Mutating an antibody against a RelE/ParE family toxin

The target was a type II toxin-antitoxin system RelE/ParE family toxin from an Alcanivorax species.

Target sequence: MAFYKLTEEAAEDLASIYYFGVVNFGSTLADTYVDGLEKRFEQIGRAPELYPAIEHVMAGYRLSVYRRHSIYFRLT

Starting antibody Fv, with heavy (HC) and light (LC) chains each numbered sequentially: VH: QVQLQQPGAELVKPGASVKLSCKASGYTSKRDEYHWVKQRPGRGLEWIGRIHVEYGGTKYNEKFKSKATLTVDKPSSTAYMQLSSLTSEDSAVYYCARGDLRTMILFEYWGQGTTLTVSS VL: QAVVTQESALTTSPGETVTLTCRSSTGAVTTSNLPNWVQEKPDHLFTGLIGGTSNRIPGVPARFSGSLIGDKAALTITGAQTEDEAIYFCALNFNNLDVFGGGTKLTVL

Predicted starting complex, target first:
């Protein structure tokens, strides 16, 4: 059961990250990285308040950084 | 082993929309993706777009962005392509293909194609 | 807009080695373009052969191999057989967009 929902743009970004990872680092490292991102999405969905708000940048949004990627999200 | 089932034919009127299906059976992976390909009479293939199975992330050939919409229904292992505002130029055979980016084999399994006829 | 170019037709004989090529209008083909090769036989029978430049799909005969030769992707059939008569398409990936070549009709006489 998923505790989060990706926008269409986020879903394509994730696919592009995976493509890039496979091409440049191989499928083992790409799988590990994307699995880590998926785990972070679940953590965000369970406890979104643990991540800082960025009201002055994007009103109503919070930010989680996973390694080299920023995850912008909002509560619904 | 994966098999892709597509309806053999669809007959539609100009201006309508159609939703073509591609049902996968056999082993599937969350890293799989579906590709859709158009073939008109002759030997040419046109890549329409692809959709990532797990998250539904899409990429489209710019030529088809306003024509095609790709979706996937994970519980039924079925990919869909909706074609809108049909004209005679949309009459073609449409294939789905399934691949696994882990192996970089993007067009591993192919459906037998759906022949779409747009006729008034 | 990238254009992918293949030989229109090639003729070979049983037992001969033949190489089909796949060229990009944007420059040299690299492994980052994820060259894929697909075979079309009569009545729209499509099967995958090769992906990621050289990764042969399980069940594809060992006489089929993929490589980069110079600036092009290549499909080599070592010891062509009469059943290899078909149309062969390559596809190249450009930033997650795939483009098919025009296809090569291989005749085996």
């Amino acid at each position: 059961m998923a505790f989060y929902k990706l926008t269409e743009e986020a879903a394509e970004d994730l696919a592009s990250i995976y493509y890039f990872g496979v091409v440049n680092f191989g499928s083992t490292l790409a799988d590990t990285y994307v699995d880590g991102l998926e785990k972070r999405f679940e953590q965000i969905g369970r406890a979104p308040e643990l991540y800082p708000a960025i009201e002055h940048v994007m009103a109503g949004y919070r930010l989680s950084v996973y390694r080299r990627h920023s995850i912008y999200f909002r509560l619904t | 082993q994966v098999q892709l089932q597509q309806p053999g034919a669809e007959l539609v009127k100009p201006g309508a929309s159609v939703k073509l299906s591609c049902k996968a059976s056999g082993y599937t992976s969350k890293r799989d993706e579906y590709h859709w390909v158009k073939q008109r009479p002759g030997r040419g293939l046109e890549w329409i777009g692809r959709i990532h199975v797990e998250y539904g992330g899409t990429k489209y050939n710019e030529k088809f962005k306003s024509k095609a919409t790709l979706t996937v229904d994970k519980p039924s292992s079925t990919a869909y392509m909706q074609l809108s505002s049909l004209t005679s130029e949309d009459s073609a055979v449409y294939y789905c293909a399934r691949g696994d980016l882990r192996t970089m084999i993007l067009f591993e399994y192919w459906g037998q194609g759906t022949t779409l006829t747009v006729s008034s | 807009q990238a254009v992918v170019t293949q030989e229109s037709a090639l003729t070979t004989s049983p037992g001969e080695t033949v190489t089909l090529t796949c060229r990009s209008s944007t420059g040299a083909v690299t492994t980052s373009n994820l060259p894929n090769w697909v075979q079309e036989k009569p009545d729209h029978l499509f099967t995958g052969l090769i992906g990621g430049t050289s990764n042969r799909i399980p069940g594809v005969p060992a006489r089929f191999s993929g490589s980069l030769i110079g600036d092009k992707a290549a499909l080599t059939i070592t010891g062509a057989q009469t059943e290899d008569e078909a149309i062969y398409f390559c596809a190249l990936n450009f930033n997650n967009l795939d483009v098919f070549g025009g296809g090569t009709k291989l005749t085996v006489l």

Every structure and binding effect here is a model's presumably reasonable guess, computed and not measured.

1. The first round changed N to R at LC position 96, in CDR-L3, where the asparagine hydrogen-bonded to the target's S16 and lay against Y19. Once arginine was in the sequence, predicted affinity was about the same, and the starting design remained the baseline. The arginine formed a salt bridge with target E12, but HC L101 and LC L34 lost hydrophobic contacts, perhaps cancelling the gain.

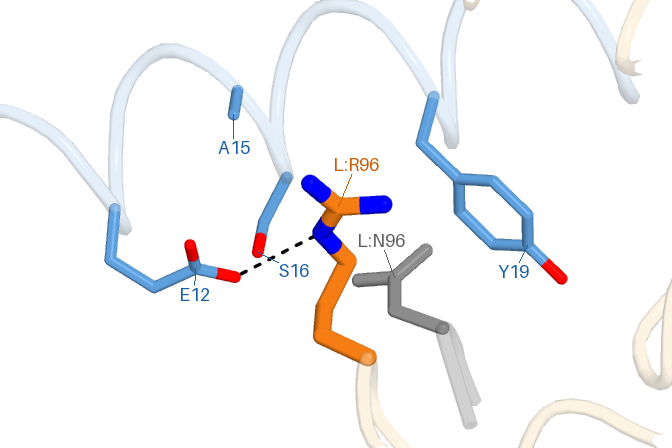
N to R at LC position 96, with the old side chain gray, the new one orange, and target E12, A15, S16 and Y19 blue. The close-ups each come from a single predicted structure, whose polar contacts are dashed; the text goes by what most predictions agree on, which may be fewer bonds.

2. Next came L to H at LC position 97, a neighbor with no lasting target contact. As for this mutation, the antibody ended up binding about as well as before in the model, so leucine stayed. Histidine did not engage the target either, which probably explains the indifference.

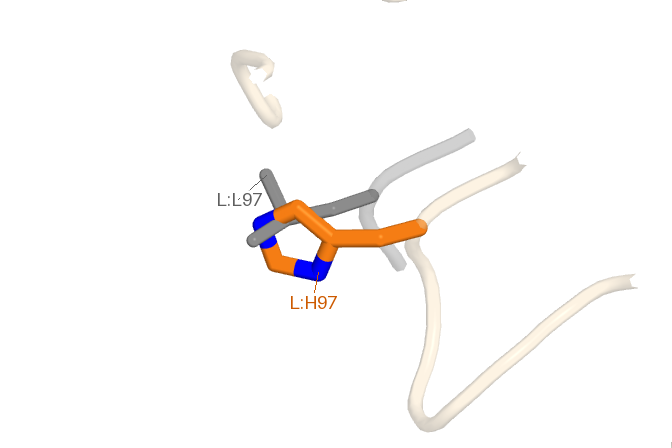
L to H at LC position 97, with no target residue near enough to draw.

3. This round tried N to L at LC position 96, again replacing the partner of target S16 and Y19. The verdict on leucine was reduced predicted binding, and it was dropped. The model could not place the antibody reliably. Since arginine had been tolerated, this spot may need a side chain capable of polar bonds.

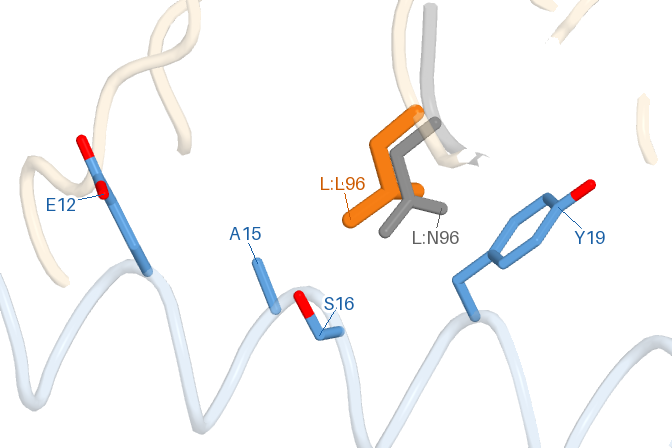
N to L at LC position 96, with target E12, A15, S16 and Y19.

4. In CDR-H3, L to M at HC position 101 altered a residue nestled against target Y18, Y19 and V22. Once methionine was in place, computed affinity was essentially unchanged, and the baseline kept leucine. Methionine touched the same residues, suggesting that either flexible, greasy side chain suits this patch.

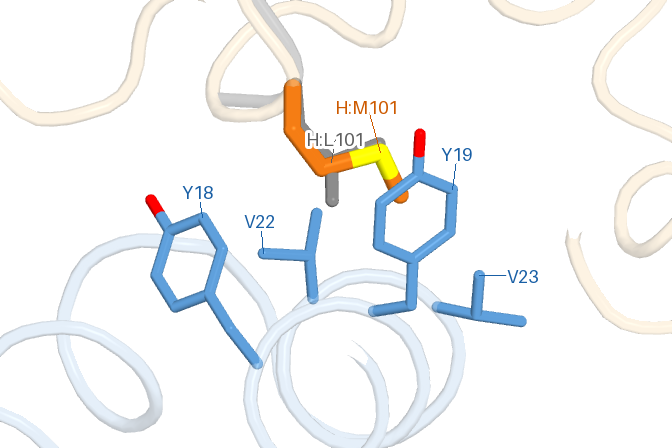
L to M at HC position 101, with target Y18, Y19, V22 and V23.

5. The mutation H to M at HC position 52, in CDR-H2, replaced a ring resting on target A15. With methionine, the antibody ended up binding better in the prediction, and this became the baseline. The contact was still with A15. Alanine's methyl group offers no hydrogen bond, so a pliable nonpolar chain plausibly fits it better than a polar ring.

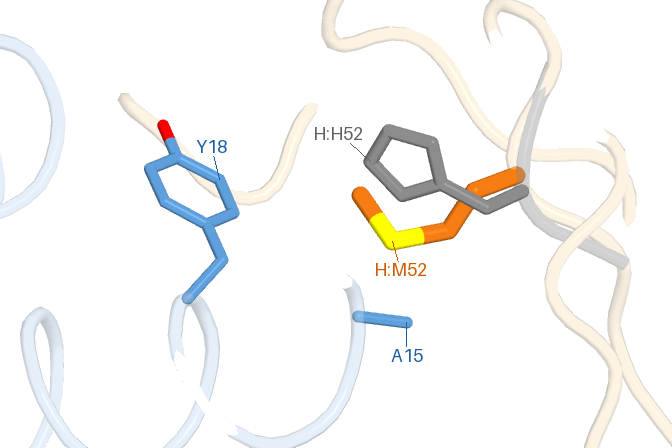
H to M at HC position 52, with target A15 and Y18.

6. Three HC mutations came together: G to P at position 56, G to N at position 57 and L to V at position 106. Both CDR-H2 glycines grazed target A11, HC G57 also grazed E12, and HC L106 brushed Y19. The verdict was sharply reduced predicted binding, and all were discarded. No dependable complex emerged. Losing glycines may have distorted or crowded the loop, though no single mutation can be blamed.

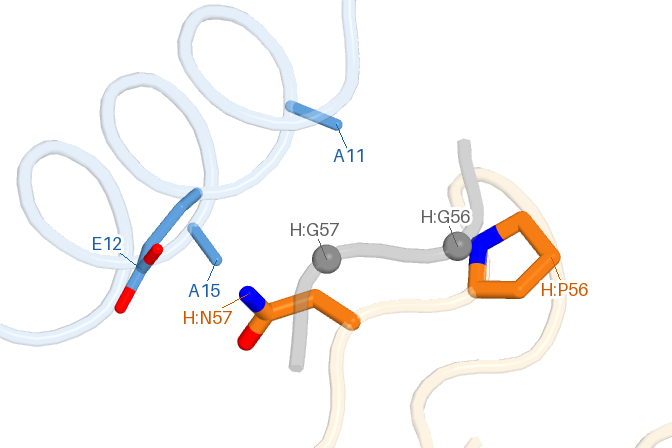
G to P at HC position 56 and G to N at HC position 57, with target A11, E12 and A15.

7. Back in CDR-H3 came R to H at HC position 102. The arginine leaned on target S27 and D31 and had a backbone hydrogen bond with S27. Once histidine was in, predicted affinity was higher, and it joined HC M52 in the baseline. It retained the S27 contacts and added a hydrogen bond to D31. The compact ring may meet that carboxylate more neatly than arginine, which had formed no salt bridge there.

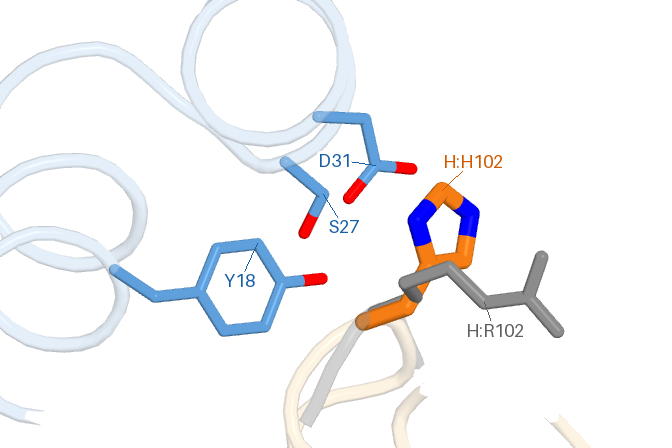
R to H at HC position 102, with target Y18, S27 and D31.

8. This round combined R to K at HC position 31, Y to I at HC position 55 and N to M at LC position 93. In CDR-H1, HC R31 had salt bridges with target D35 and E38 and lay across Y18 and V34. HC Y55 hydrogen-bonded to Y4 and E38 and nestled among L6, A11, L14 and E38, while LC N93 skimmed Y19. As for this trio, the antibody ended up with weaker predicted binding, and none was kept. Lysine paired only with target D31, isoleucine touched just L14 and A15, and methionine settled against Y19. HC K30 also lost its bridge to E38. Dismantling the bonds around E38 may have been the cost, but the mutations' shares cannot be separated.

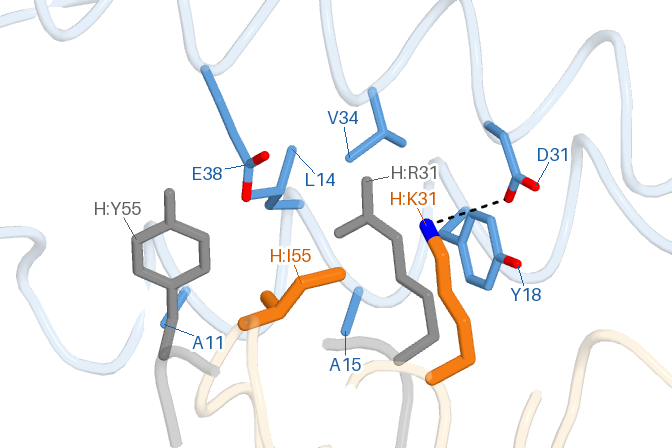
R to K at HC position 31 and Y to I at HC position 55, with target A11, L14, A15, Y18, D31, V34 and E38.

9. The mutation K to Q at HC position 59 removed a charge that only skimmed target E12. The verdict on glutamine was little change in modelled binding, so the baseline stood. It made an equally faint contact with target S16, suggesting a peripheral position where charge counts for little.

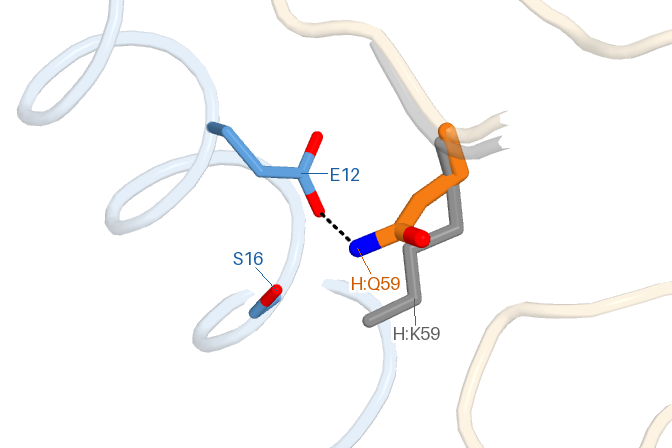
K to Q at HC position 59, with target E12 and S16.

10. Next was G to R at HC position 57, where glycine sat just within reach of target A11 and E12. Once arginine was in the sequence, predicted affinity was far lower, and glycine stayed. The model found no convincing way to dock the antibody. As in round 6, a side chain here may have crowded the target helix or strained a turn that needs glycine.

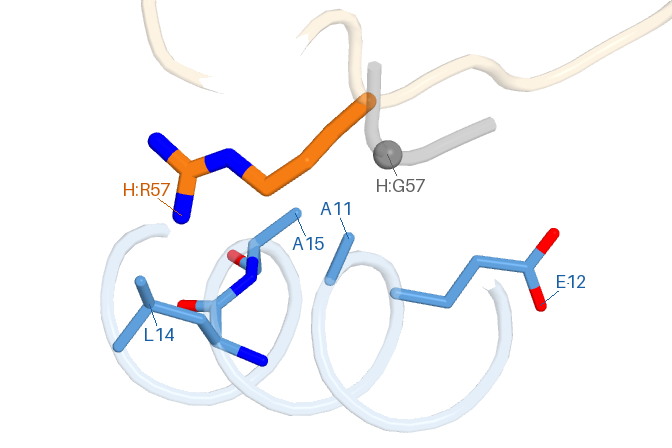
G to R at HC position 57, with target A11, E12, L14 and A15.

11. This round made R to D at HC position 31, reversing the charge that paired with target D35 and E38 beside Y18 and V34. With aspartate, the antibody ended up binding much worse in the model, and the mutation was rejected. Its placement became uncertain. A carboxylate facing an acidic patch would be expected to turn attraction into repulsion.

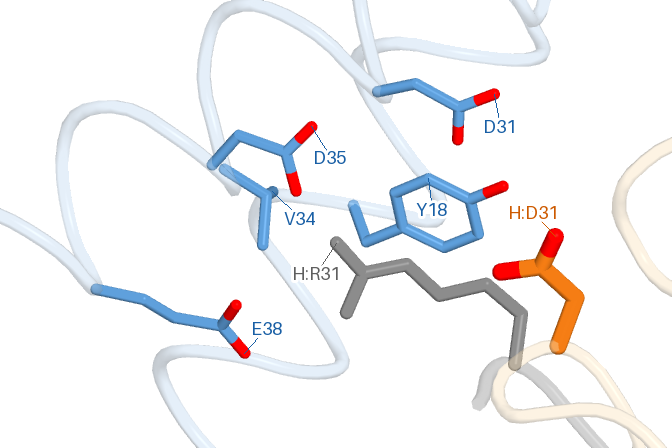
R to D at HC position 31, with target Y18, D31, V34, D35 and E38.

12. CDR-H3 received L to Y at HC position 101, H to N at HC position 102 and M to W at HC position 104. The leucine had covered target Y18, Y19 and V22, the histidine had bonded to S27 and D31, and the methionine had touched V22. The verdict was greatly reduced predicted binding, leaving the baseline intact. No trustworthy arrangement was found. Two bulky aromatics may have overfilled the space around V22, although losing histidine could also have mattered.

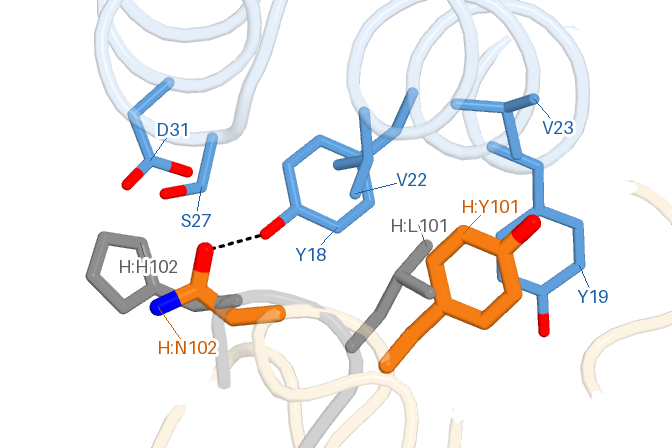
L to Y at HC position 101 and H to N at HC position 102, with target Y18, Y19, V22, V23, S27 and D31.

13. In CDR-L1, L to Q at LC position 34 replaced a residue lying against target V23. Once glutamine was there, computed affinity was lower, so leucine was retained. Glutamine still reached V23, but an amide is probably a poorer partner for valine. Despite some new contacts elsewhere, HC L101 lost target V22 and HC H102 lost its backbone bond with S27.

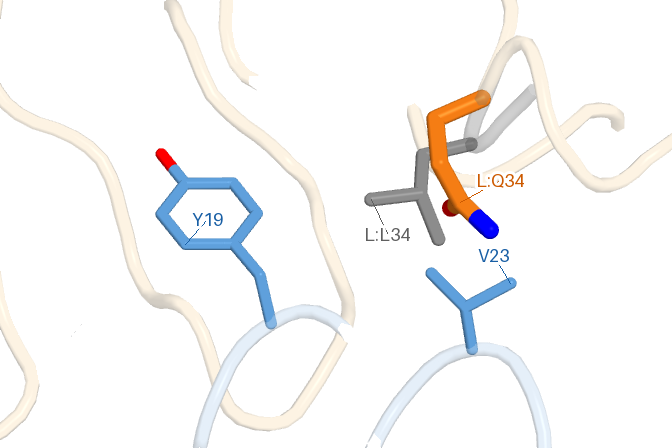
L to Q at LC position 34, with target Y19 and V23.

14. The mutation R to S at HC position 31 put a small, neutral residue where arginine had engaged target Y18, V34, D35 and E38. As for serine, the antibody ended up with far weaker predicted binding, and arginine stayed. Serine touched only Y18, while HC Y55 lost its hold on target Y4 and A11. Avoiding repulsion was apparently not enough: the position seems to need arginine's reach and charge.

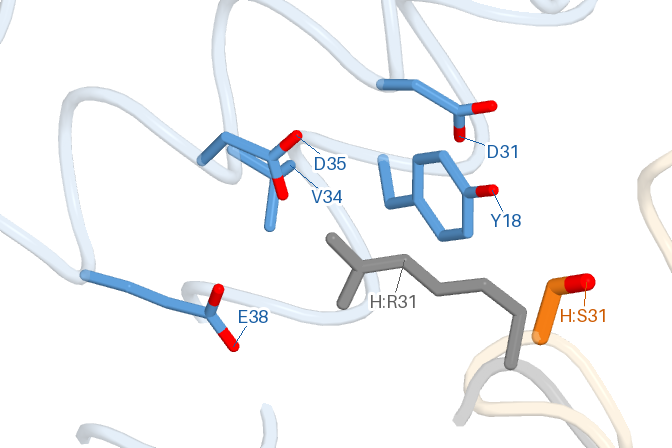
R to S at HC position 31, with target Y18, D31, V34, D35 and E38.

15. Next came R to W at HC position 50, a CDR-H2 residue with a salt bridge to target E12. The verdict on tryptophan was a large drop in predicted binding, and it was set aside. The model could not settle on a bound structure. The lost charge, the ring's bulk or both could be responsible.

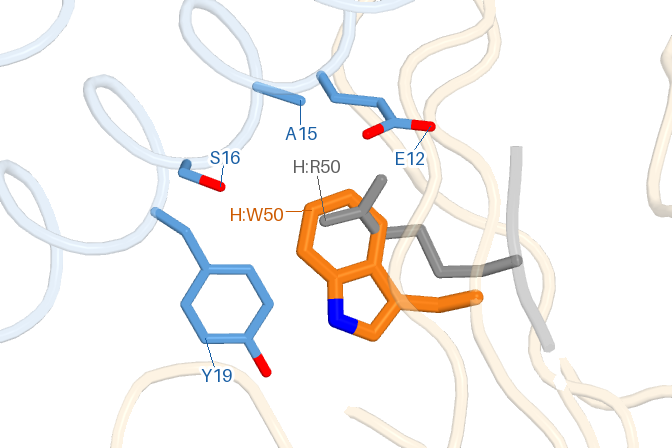
R to W at HC position 50, with target E12, A15, S16 and Y19.

16. This round tried E to R at HC position 54, where glutamate had no persistent target contact. Once arginine was in, predicted affinity was lower, and the baseline held. The newcomer formed salt bridges with target D35 and E38, but HC R31 lost D35, Y18 and V34. The two arginines seemingly competed for one patch, displacing the better-placed one.

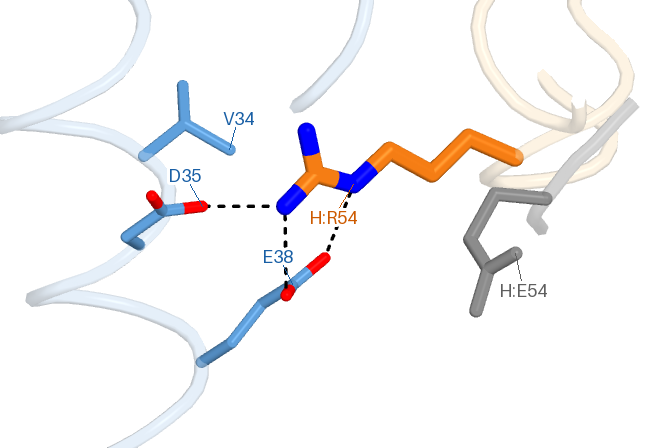
E to R at HC position 54, with target V34, D35 and E38.

17. This round joined E to Q at HC position 33, D to N at HC position 100 and N to Y at LC position 93. HC E33 hydrogen-bonded to target Y19, HC D100 had no regular contact, and LC N93 brushed Y19. With these mutations, the antibody ended up binding better in the model, and they entered the baseline. Glutamine kept the Y19 bond, asparagine stayed clear of the target, and tyrosine lay against Y19 and V23. HC L101 gained a backbone bond with target S27, while HC H102 loosened against S27 and LC N96 left Y19. Broader hydrophobic contact and fewer negative charges near an acidic surface could both have helped, but none of these mutations was tested alone.

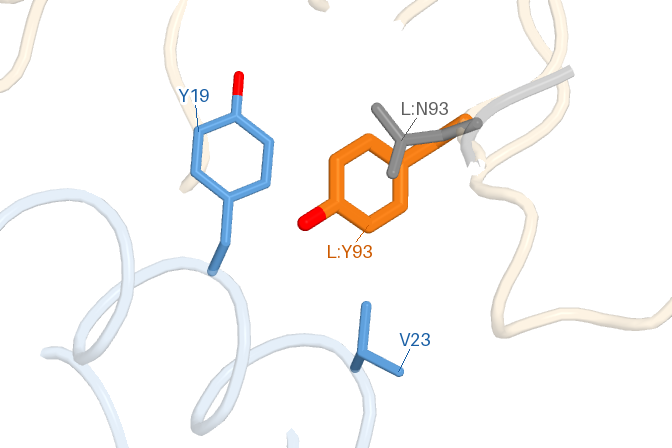
N to Y at LC position 93, with target Y19 and V23.

That design was the best overall, with far better predicted binding than the start and a moderately confident interface. It carried E to Q at position 33, H to M at position 52, D to N at position 100 and R to H at position 102 in the HC, plus N to Y at position 93 in the LC.

Final sequence: VH: QVQLQQPGAELVKPGASVKLSCKASGYTSKRDQYHWVKQRPGRGLEWIGRIMVEYGGTKYNEKFKSKATLTVDKPSSTAYMQLSSLTSEDSAVYYCARGNLHTMILFEYWGQGTTLTVSS VL: QAVVTQESALTTSPGETVTLTCRSSTGAVTTSNLPNWVQEKPDHLFTGLIGGTSNRIPGVPARFSGSLIGDKAALTITGAQTEDEAIYFCALYFNNLDVFGGGTKLTVL

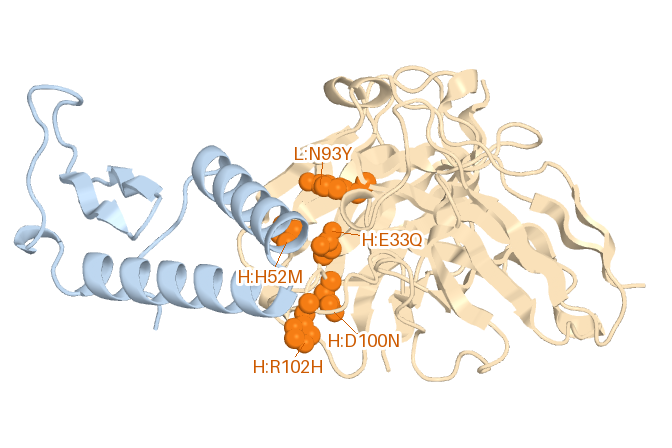
The final complex, with the target pale blue, the antibody pale orange and side chains that differ from the start as orange spheres.

Against the target's acidic D35 and E38, the predictions favor arginine at HC 31, supported by lysine at HC 30 and a tyrosine at HC 55 that bonds to Y4 and E38 while covering L6, A11 and L14. Target S27 and D31 are well served by histidine at HC 102.

For the hydrophobic stretch of target A15, Y18, Y19, V22 and V23, they favor methionine at HC 52, leucine or methionine at HC 101, and leucine at LC 34. The best design also had methionine at HC 104, tyrosine at LC 93 and a glutamine at HC 33 bonded to Y19, though their individual worth is unknown.

The predictions also favor keeping glycine at HC 57, arginine at HC 50 and a polar residue at LC 96, even though none had a firm contact in the final model. They argue against short or acidic side chains at HC 31, a rival arginine at HC 54, glutamine at LC 34 and, more tentatively, bulky aromatics in CDR-H3 beside target V22.